A nanobody against a Streptomycetaceae I36 peptidase inhibitor

Target, a family I36 peptidase inhibitor protein or one domain of it: MKSRFVRAAGVAALAAGLLTVPAYAVPTVQTADLAADTYLTNGQGTGSCPSGRLCLYRDANYNGGGSAPMLVTRSNVSYLGAYNFNDAASSYYNNTNLPAVLYEHADYAGGQLAIRSWGYGNLDSSWNDKASSLQFFS

Starting nanobody: QVQLVESGGGLVQPGGSLRLSCAASGFTFSDYIMNWYRQVPGQGLEWVTSIKSDGTIYYADSVKGRFTVSRDNPKSTVSLQMNSLKPEDTGVYYCMALDRLRGPKLHWGQGTQVTVSS

The two are predicted to dock like this:
């Protein structure tokens, strides 16, 4: 999967880099990804987690060792594997005012990790290979 | 008003038993998944067990075989029988209720202290 600016030519616009020439097939689709309720991107630090979203980071300390995959969501995720993020999370930041629960199995089943609104932390080794769904609560 | 009130905590020697209870009010108890969490000093909250309205039960590996959760829907209570207690079971035990179906809501109790020490 490409998460770069595919555009071209797009029609519209690009690059640092935008097109100064006739269109070819490189439009940016990054905008659509950012508008989605749930998407996978790269990020580093809690500052990379947009307001109103909960972020799951591949690496500990919010990808503290360098930019790495980060799942970003504002809605329930019944299966993290749909975003290639099953069993991938090592830390989290909930940049929302809603509590959430991270679940061991798909469809909100199995063991739980409660995440407070504005909560952050590392997943301990007992959660390696386990996180599969996530649900927000009020 | 929603309330969850835990009771039954106390001081117990290693190898002993305690039974915790959580009395719920202000919501339709049978619609909720009931959960026990614990907070060990200096650590975050640890999930202990869940019991769904359909009777499905999950336990954390650290408590399987020693702890038994049950619910009594007519009395709006959930209980945790804790046997073979160890010092590492020391913590504040919280009841937590999840309504996943009728407008997802999460409610916490105030906690009850369990201390396992010689």
């Amino acid at each position: 999967m490409k998460s770069r600016f595919v555009r071209a030519a797009g029609v519209a616009a690009l690059a640092a880099g935008l097109l100064t020439v006739p269109a070819y097939a490189v439009p940016t689709v990054q905008t659509a990804d950012l508008a989605a309720d749930t998407y996978l991107t790269n990020g580093q630090g809690t500052g990379s987690c947009p307001s109103g979203r909960l972020c799951l980071y591949r690496d500990a300390n919010y990808n503290g060792g360098g930019s790495a995959p980060m799942l970003v969501t504002r809605s329930n995720v019944s299966y993290l594997g749909a975003y290639n993020f099953n069993d991938a999370a090592s830390s989290y930041y909930n940049n929302t005012n809603l509590p959430a629960v991270l679940y061991e199995h798909a469809d909100y089943a199995g063991g739980q990790l409660a995440i407070r609104s504005w909560g952050y932390g590392n997943l301990d080794s007992s959660w390696n290979d386990k996180a599969s769904s996530l649900q927000f609560f009020s | 008003q929603v309330q969850l009130v835990e009771s039954g905590g106390g001081l117990v020697q290693p190898g002993g038993s305690l039974r915790l209870s959580c009395a719920a009010s202000g919501f339709t108890f049978s619609d909720y998944i009931m959960n026990w969490y614990r907070q060990v000093p200096g650590q975050g909250l640890e999930w202990v067990t869940s019991i769904k309205s359909d009777g499905t039960i999950y336990y954390a590996d650290s408590v399987k075989g020693r702890f038994t959760v049950s619910r009594d829907n007519p009395k709006s209570t959930v209980s945790l029988q804790m046997n073979s207690l160890k010092p590492e079971d020391t913590g504040v035990y919280y009841c937590m209720a999840l309504d996943r179906l009728r407008g997802p809501k999460l409610h916490w109790g105030q906690g009850t202290q369990v201390t396992v020490s010689s």

Residues are numbered sequentially along each chain, not by an antibody scheme. All structures and binding effects here were predicted from modelled interfaces, not measured.

The site combined strands and loops. The target's strand residue Gln112 formed hydrogen bonds with the binder's Asn35, Tyr37 and Ser50, while framework side chains packed around the target's Gly111, Gln112 and Ala114. The binder's CDR3 lay against the target's Tyr108 and its chain end, including Gln135, Phe137 and Ser138. Every swap below refers to the binder.

1. The first candidate was S50L/Y58N/P104I. In CDR2, Ser50 had hydrogen-bonded to target Gln112 and Tyr58 had packed on target Gly110; in CDR3, Pro104 had rested on target Phe137, its backbone bonded to Ser138. The candidate was a far poorer predicted binder, with no reliable pose. Leucine lacks serine's hydroxyl, one possible cause among the swaps.

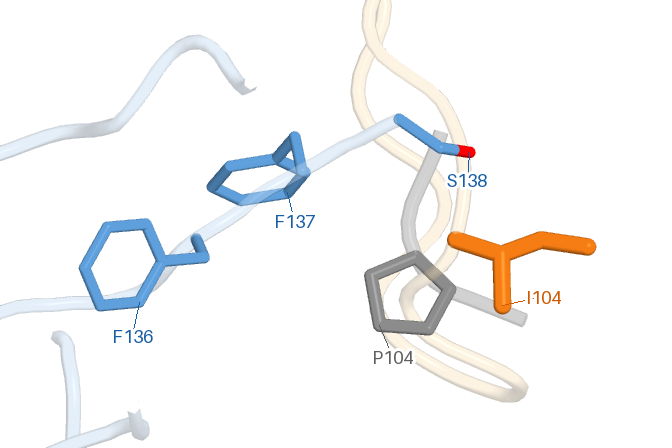
P104I beside target Phe137 and Ser138, with the old side chain gray, the new one orange and target residues blue. In every panel, a dashed line is a polar contact in that particular model; some don't hold up in repeat predictions, and the text doesn't count them.

2. G55R/L98Q/P104S changed CDR2's Gly55, which had no steady contact, and CDR3's Leu98 and Pro104, which lay on target Phe137. It was predicted to destabilize the complex severely, and its placement was uncertain. Polar side chains may have been poor partners for that aromatic ring.

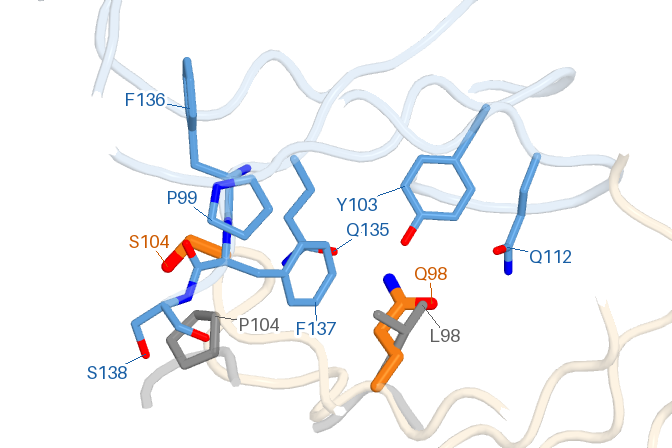
L98Q and P104S near target Gln135, Phe137 and Ser138.

3. D99R/P104G replaced CDR3's Asp99, which only grazed target Phe137, and Pro104, which packed on it. The pair was expected to reduce affinity. Arg99 still grazed the ring, Gly104 kept the backbone bonding to target Ser138, and the binder's Lys105 gained a bond to that serine. Proline's packing was gone, perhaps a cost in this setting.

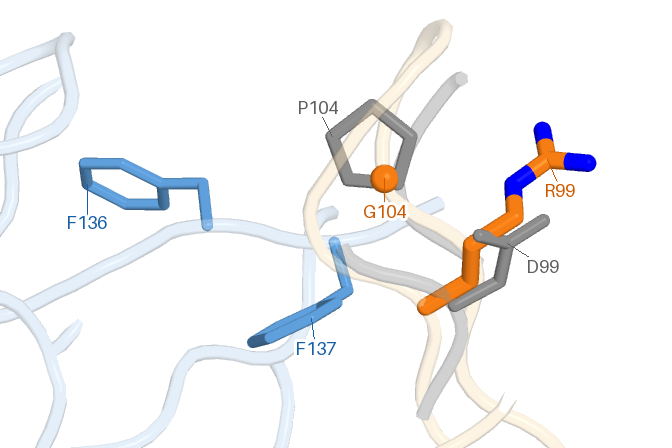
P104G and D99R with target Phe136 and Phe137.

4. L98E/P104R/L106V altered three CDR3 residues lying on target Phe137; Leu106 had also reached target Pro99 and bonded to Ser138 through its backbone. The swaps were predicted to be very harmful, leaving no dependable pose. Charges are costly to bury, which may have counted against glutamate and arginine here.

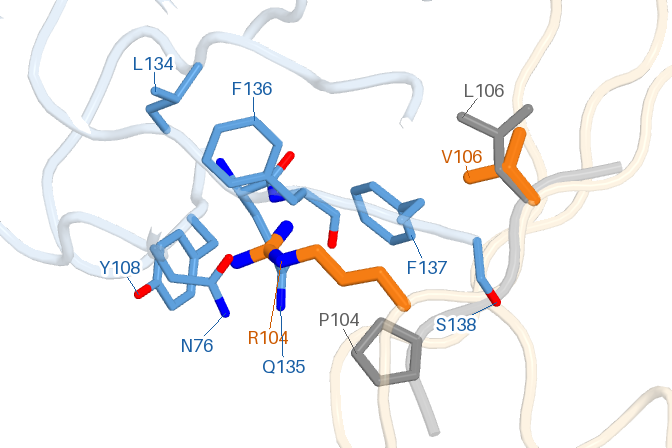
P104R and L106V near target Gln135, Phe137 and Ser138.

5. In I33V/D99N/P104G, CDR1's Ile33 had lacked a steady contact, Asp99 had brushed target Phe137, and Pro104 had packed there. The combination was predicted to be harmless but no improvement, so it was not kept. Val33 and Asn99 made no steady contact, while Gly104 retained a backbone bond to target Ser138. The binder's Arg100 lost its packing on target Phe137, and Leu106 its packing on target Pro99. The contacts did not explain why these losses were tolerated.

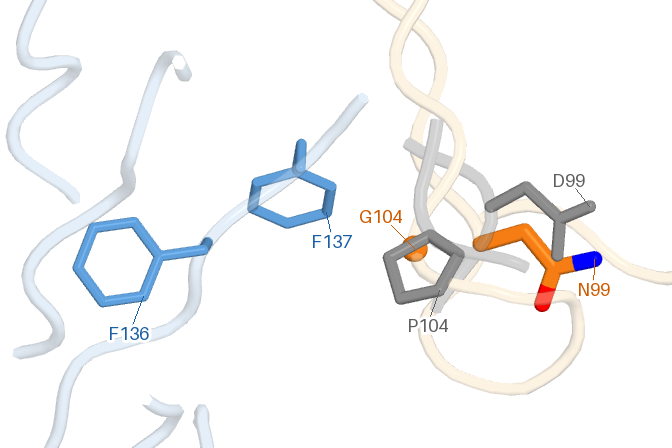
P104G and D99N with target Phe136 and Phe137.

6. N35D/Y58Q/L106F replaced CDR1's Asn35, a partner of target Gln112, along with Tyr58 on target Gly110 and Leu106 on target Pro99 and Phe137. A large loss of affinity was expected, and no trustworthy pose emerged. Aspartate lacks asparagine's hydrogen-bond donor, and glutamine lacks tyrosine's flat face; either might have mattered.

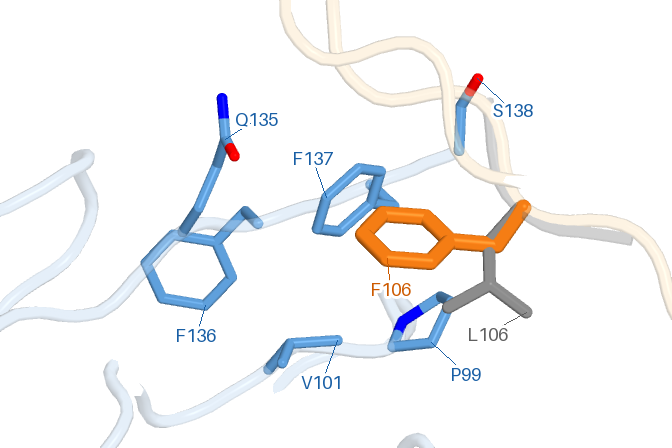
L106F among target Pro99, Val101 and Phe137.

7. Y58D/R100I/L106K again changed the residues covering target Gly110, Pro99 and Phe137. It also removed CDR3's Arg100, which had packed on target Tyr108, Gln135 and Phe137 and hydrogen-bonded to Gln135. This was a much poorer predicted binder, without a settled pose. Charges at packing positions 58 and 106 were plausible liabilities.

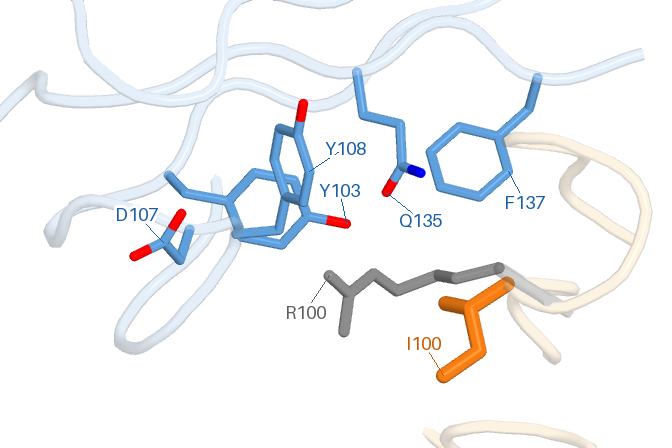
R100I near target Tyr108, Gln135 and Phe137.

8. Y58E/R100E put glutamate in place of the ring on target Gly110 and the arginine bonded to target Gln135. Strong destabilization was predicted, and the binder could not be placed with confidence. Lost packing or added negative charge may have been responsible.

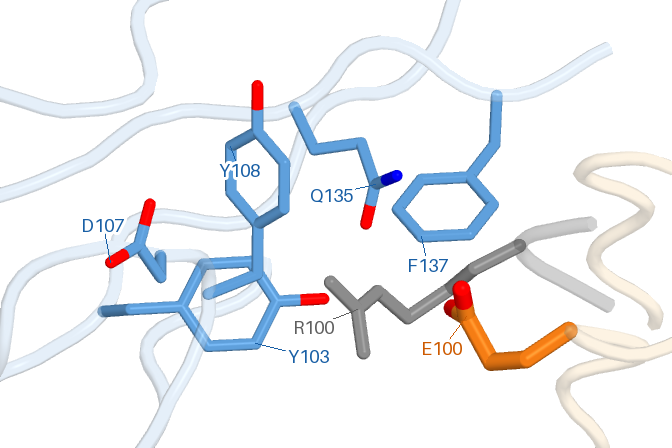
R100E near target Asp107, Tyr108 and Gln135.

9. N35H/M96E/P104N changed Asn35, bonded to target Gln112; CDR3's Met96, which just reached that glutamine; and Pro104, on target Phe137. The set was predicted to be highly harmful and gave no reliable pose. A bulkier ring and a new charge may have disturbed the bonding around the target's Gln112.

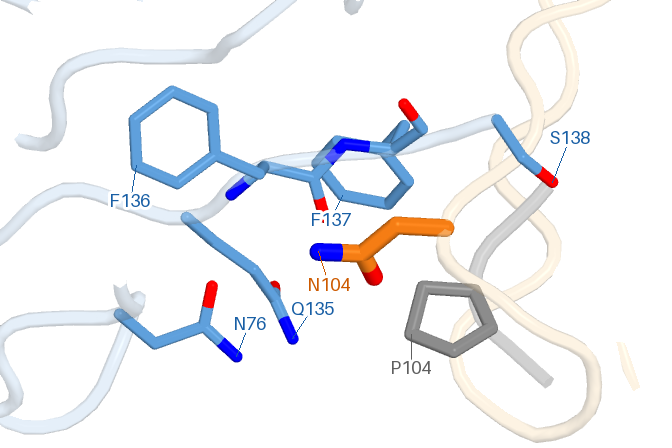
P104N beside target Phe137 and Ser138.

10. D99E/R100T/K105W lay wholly in CDR3. Asp99 had grazed target Phe137, Lys105 had grazed target Phe137 and Ser138, and Arg100 had spanned target Tyr108, Gln135 and Phe137. Affinity was expected to fall sharply. Glu99 stayed marginal and Trp105 packed on target Ser138, but Thr100 reached only Phe137, and the binder's Pro104 lost part of its bonding to Ser138. Letting go of the target's Tyr108 and Gln135 probably contributed.

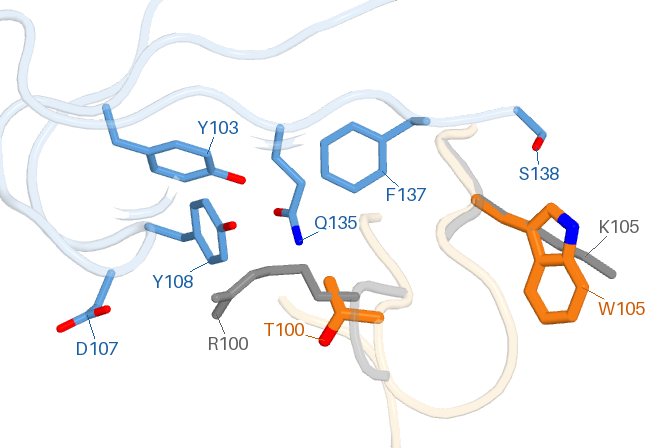
R100T and K105W with target Tyr108, Gln135, Phe137 and Ser138.

11. S50Q/L106V lengthened the side chain bonded to target Gln112 and shortened the one on target Pro99 and Phe137. The pair was predicted to destabilize the complex greatly, and its pose was unresolved. Both swaps preserved general chemical character, suggesting that size or shape mattered at one or both positions.

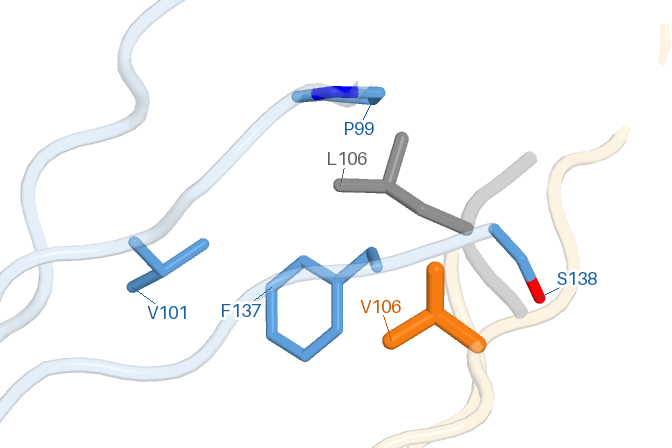
L106V among target Pro99, Val101 and Phe137.

12. K52Y/D99R/R100P replaced CDR2's Lys52, which had no steady contact, Asp99 at the edge of target Phe137, and Arg100 across target Tyr108, Gln135 and Phe137. It was a better predicted binder and became the best design so far, carrying all three swaps forward. Tyr52 hydrogen-bonded to the backbone of target Tyr108, Pro100 bonded to target Gln135 through its own backbone, and Arg99 remained marginal. The binder's Leu98 gained packing on target Val101. A new CDR2 anchor and a stiffer CDR3 may have offset the loss of arginine's packing, though no swap was tested alone.

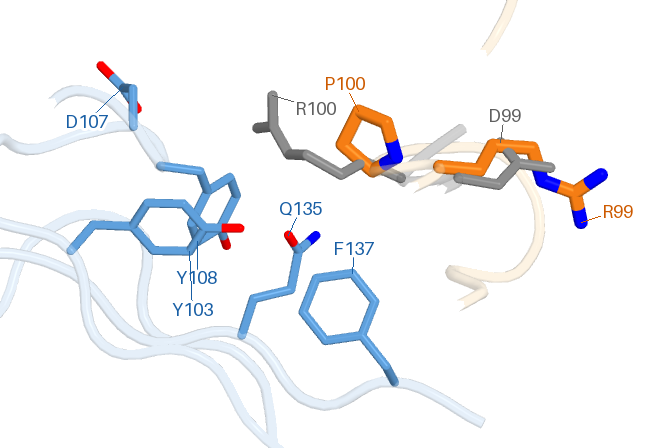
R100P and D99R with target Tyr108, Gln135 and Phe137.

13. Y52W/L106G changed the tyrosine bonded to target Tyr108 and the leucine on target Phe137. Against the best design so far, it was expected to reduce affinity greatly, and no credible pose was found. Tryptophan lacks the hydroxyl and glycine offers no side chain for packing, so both contacts may have suffered.

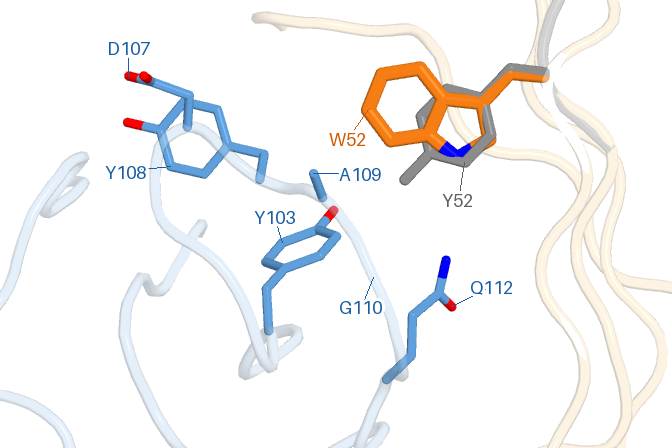
Y52W near target Tyr108, Ala109 and Gly110.

14. S50D/Y58L/L98I altered Ser50, bonded to target Gln112; Tyr58, on target Gly110; and Leu98, on target Val101 and Phe137. The swaps were predicted to do serious harm, with the pose left in doubt. As with leucine and glutamine, aspartate may have been too large for position 50, though the other swaps could equally have been at fault.

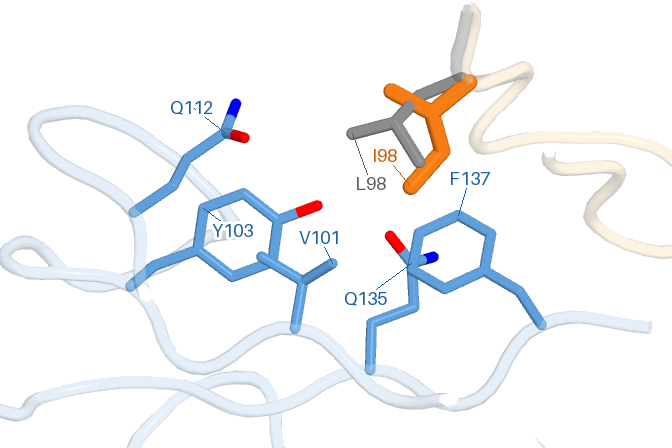
L98I near target Val101, Gln135 and Phe137.

15. Y52H/K105R/L106N replaced Tyr52, bonded to target Tyr108; Lys105, now bonded to target Ser138; and Leu106, on target Phe137. This proved a far poorer predicted binder, lacking a firm pose. Histidine may have fallen short of the target backbone, and asparagine offers little nonpolar surface.

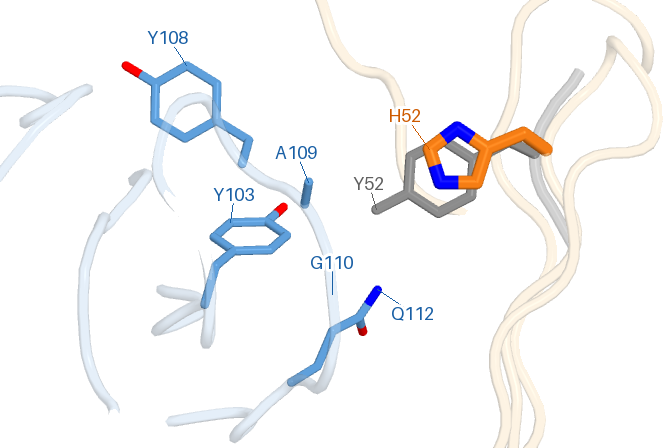
Y52H near target Tyr108, Ala109 and Gly110.

16. I33V/P104G trimmed Ile33, still without a steady contact, and Pro104, which lay on target Phe137 and bonded to Ser138. The pair was expected to enhance affinity and was kept. Val33 brushed target Gln112, and Gly104 preserved the backbone bonding to Ser138. The binder's Tyr58 gained packing on target His105, Pro100 packed on target Tyr108, and Arg99's backbone bonded to target Gln135, although Leu98 left target Val101. Glycine may have let the loop resettle around Pro100. Its mixed results in candidates 3 and 5 suggested that any benefit depended on the accompanying swaps.

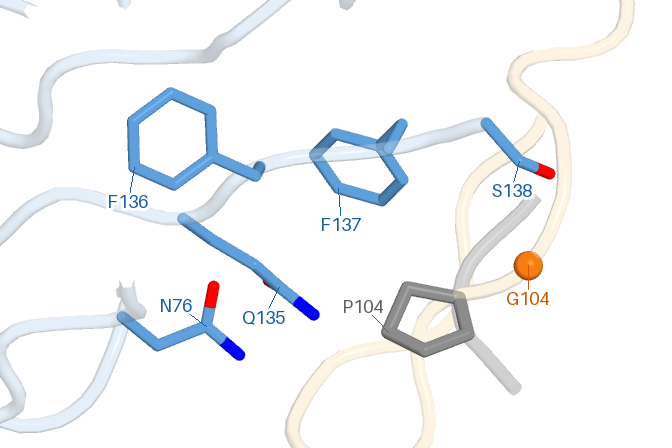
P104G near target Gln135, Phe137 and Ser138.

The best design overall carried I33V/K52Y/D99R/R100P/P104G. It was a far better predicted binder than the start, with a confidently modelled interface.

Final nanobody: QVQLVESGGGLVQPGGSLRLSCAASGFTFSDYVMNWYRQVPGQGLEWVTSIYSDGTIYYADSVKGRFTVSRDNPKSTVSLQMNSLKPEDTGVYYCMALRPLRGGKLHWGQGTQVTVSS

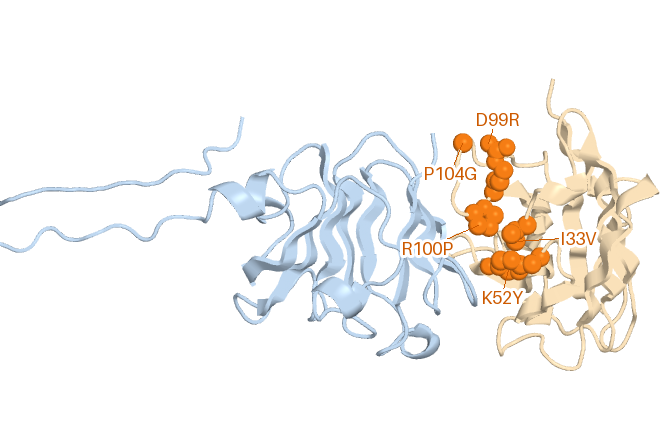
The whole final complex, with the target pale blue, the binder pale orange and side chains that differ from the start as orange spheres.

The predictions favored a binder that surrounded the target's Gln112 with hydrogen-bonding side chains, namely Asn35, Tyr37 and a small Ser50, and kept aromatic packing from Trp47 and Trp108 nearby. They favored tyrosines at binder positions 52 and 58, one bonding to the backbone of target Tyr108 and the other covering target His105 and Gly110. In CDR3, the preferred design placed leucines at 98 and 106 against target Phe137, and Pro100 and Leu101 against target Tyr108. The backbone of its Arg99 held target Gln135, and that of Gly104 and Lys105 held target Ser138.

The predictions argued against enlarging binder position 50, removing the ring at 58, or putting polar or charged side chains at 98 and 106. Even conservative replacements of those leucines appeared only in much poorer predicted binders. Because swaps always came in groups, these preferences applied most securely to the combinations tried.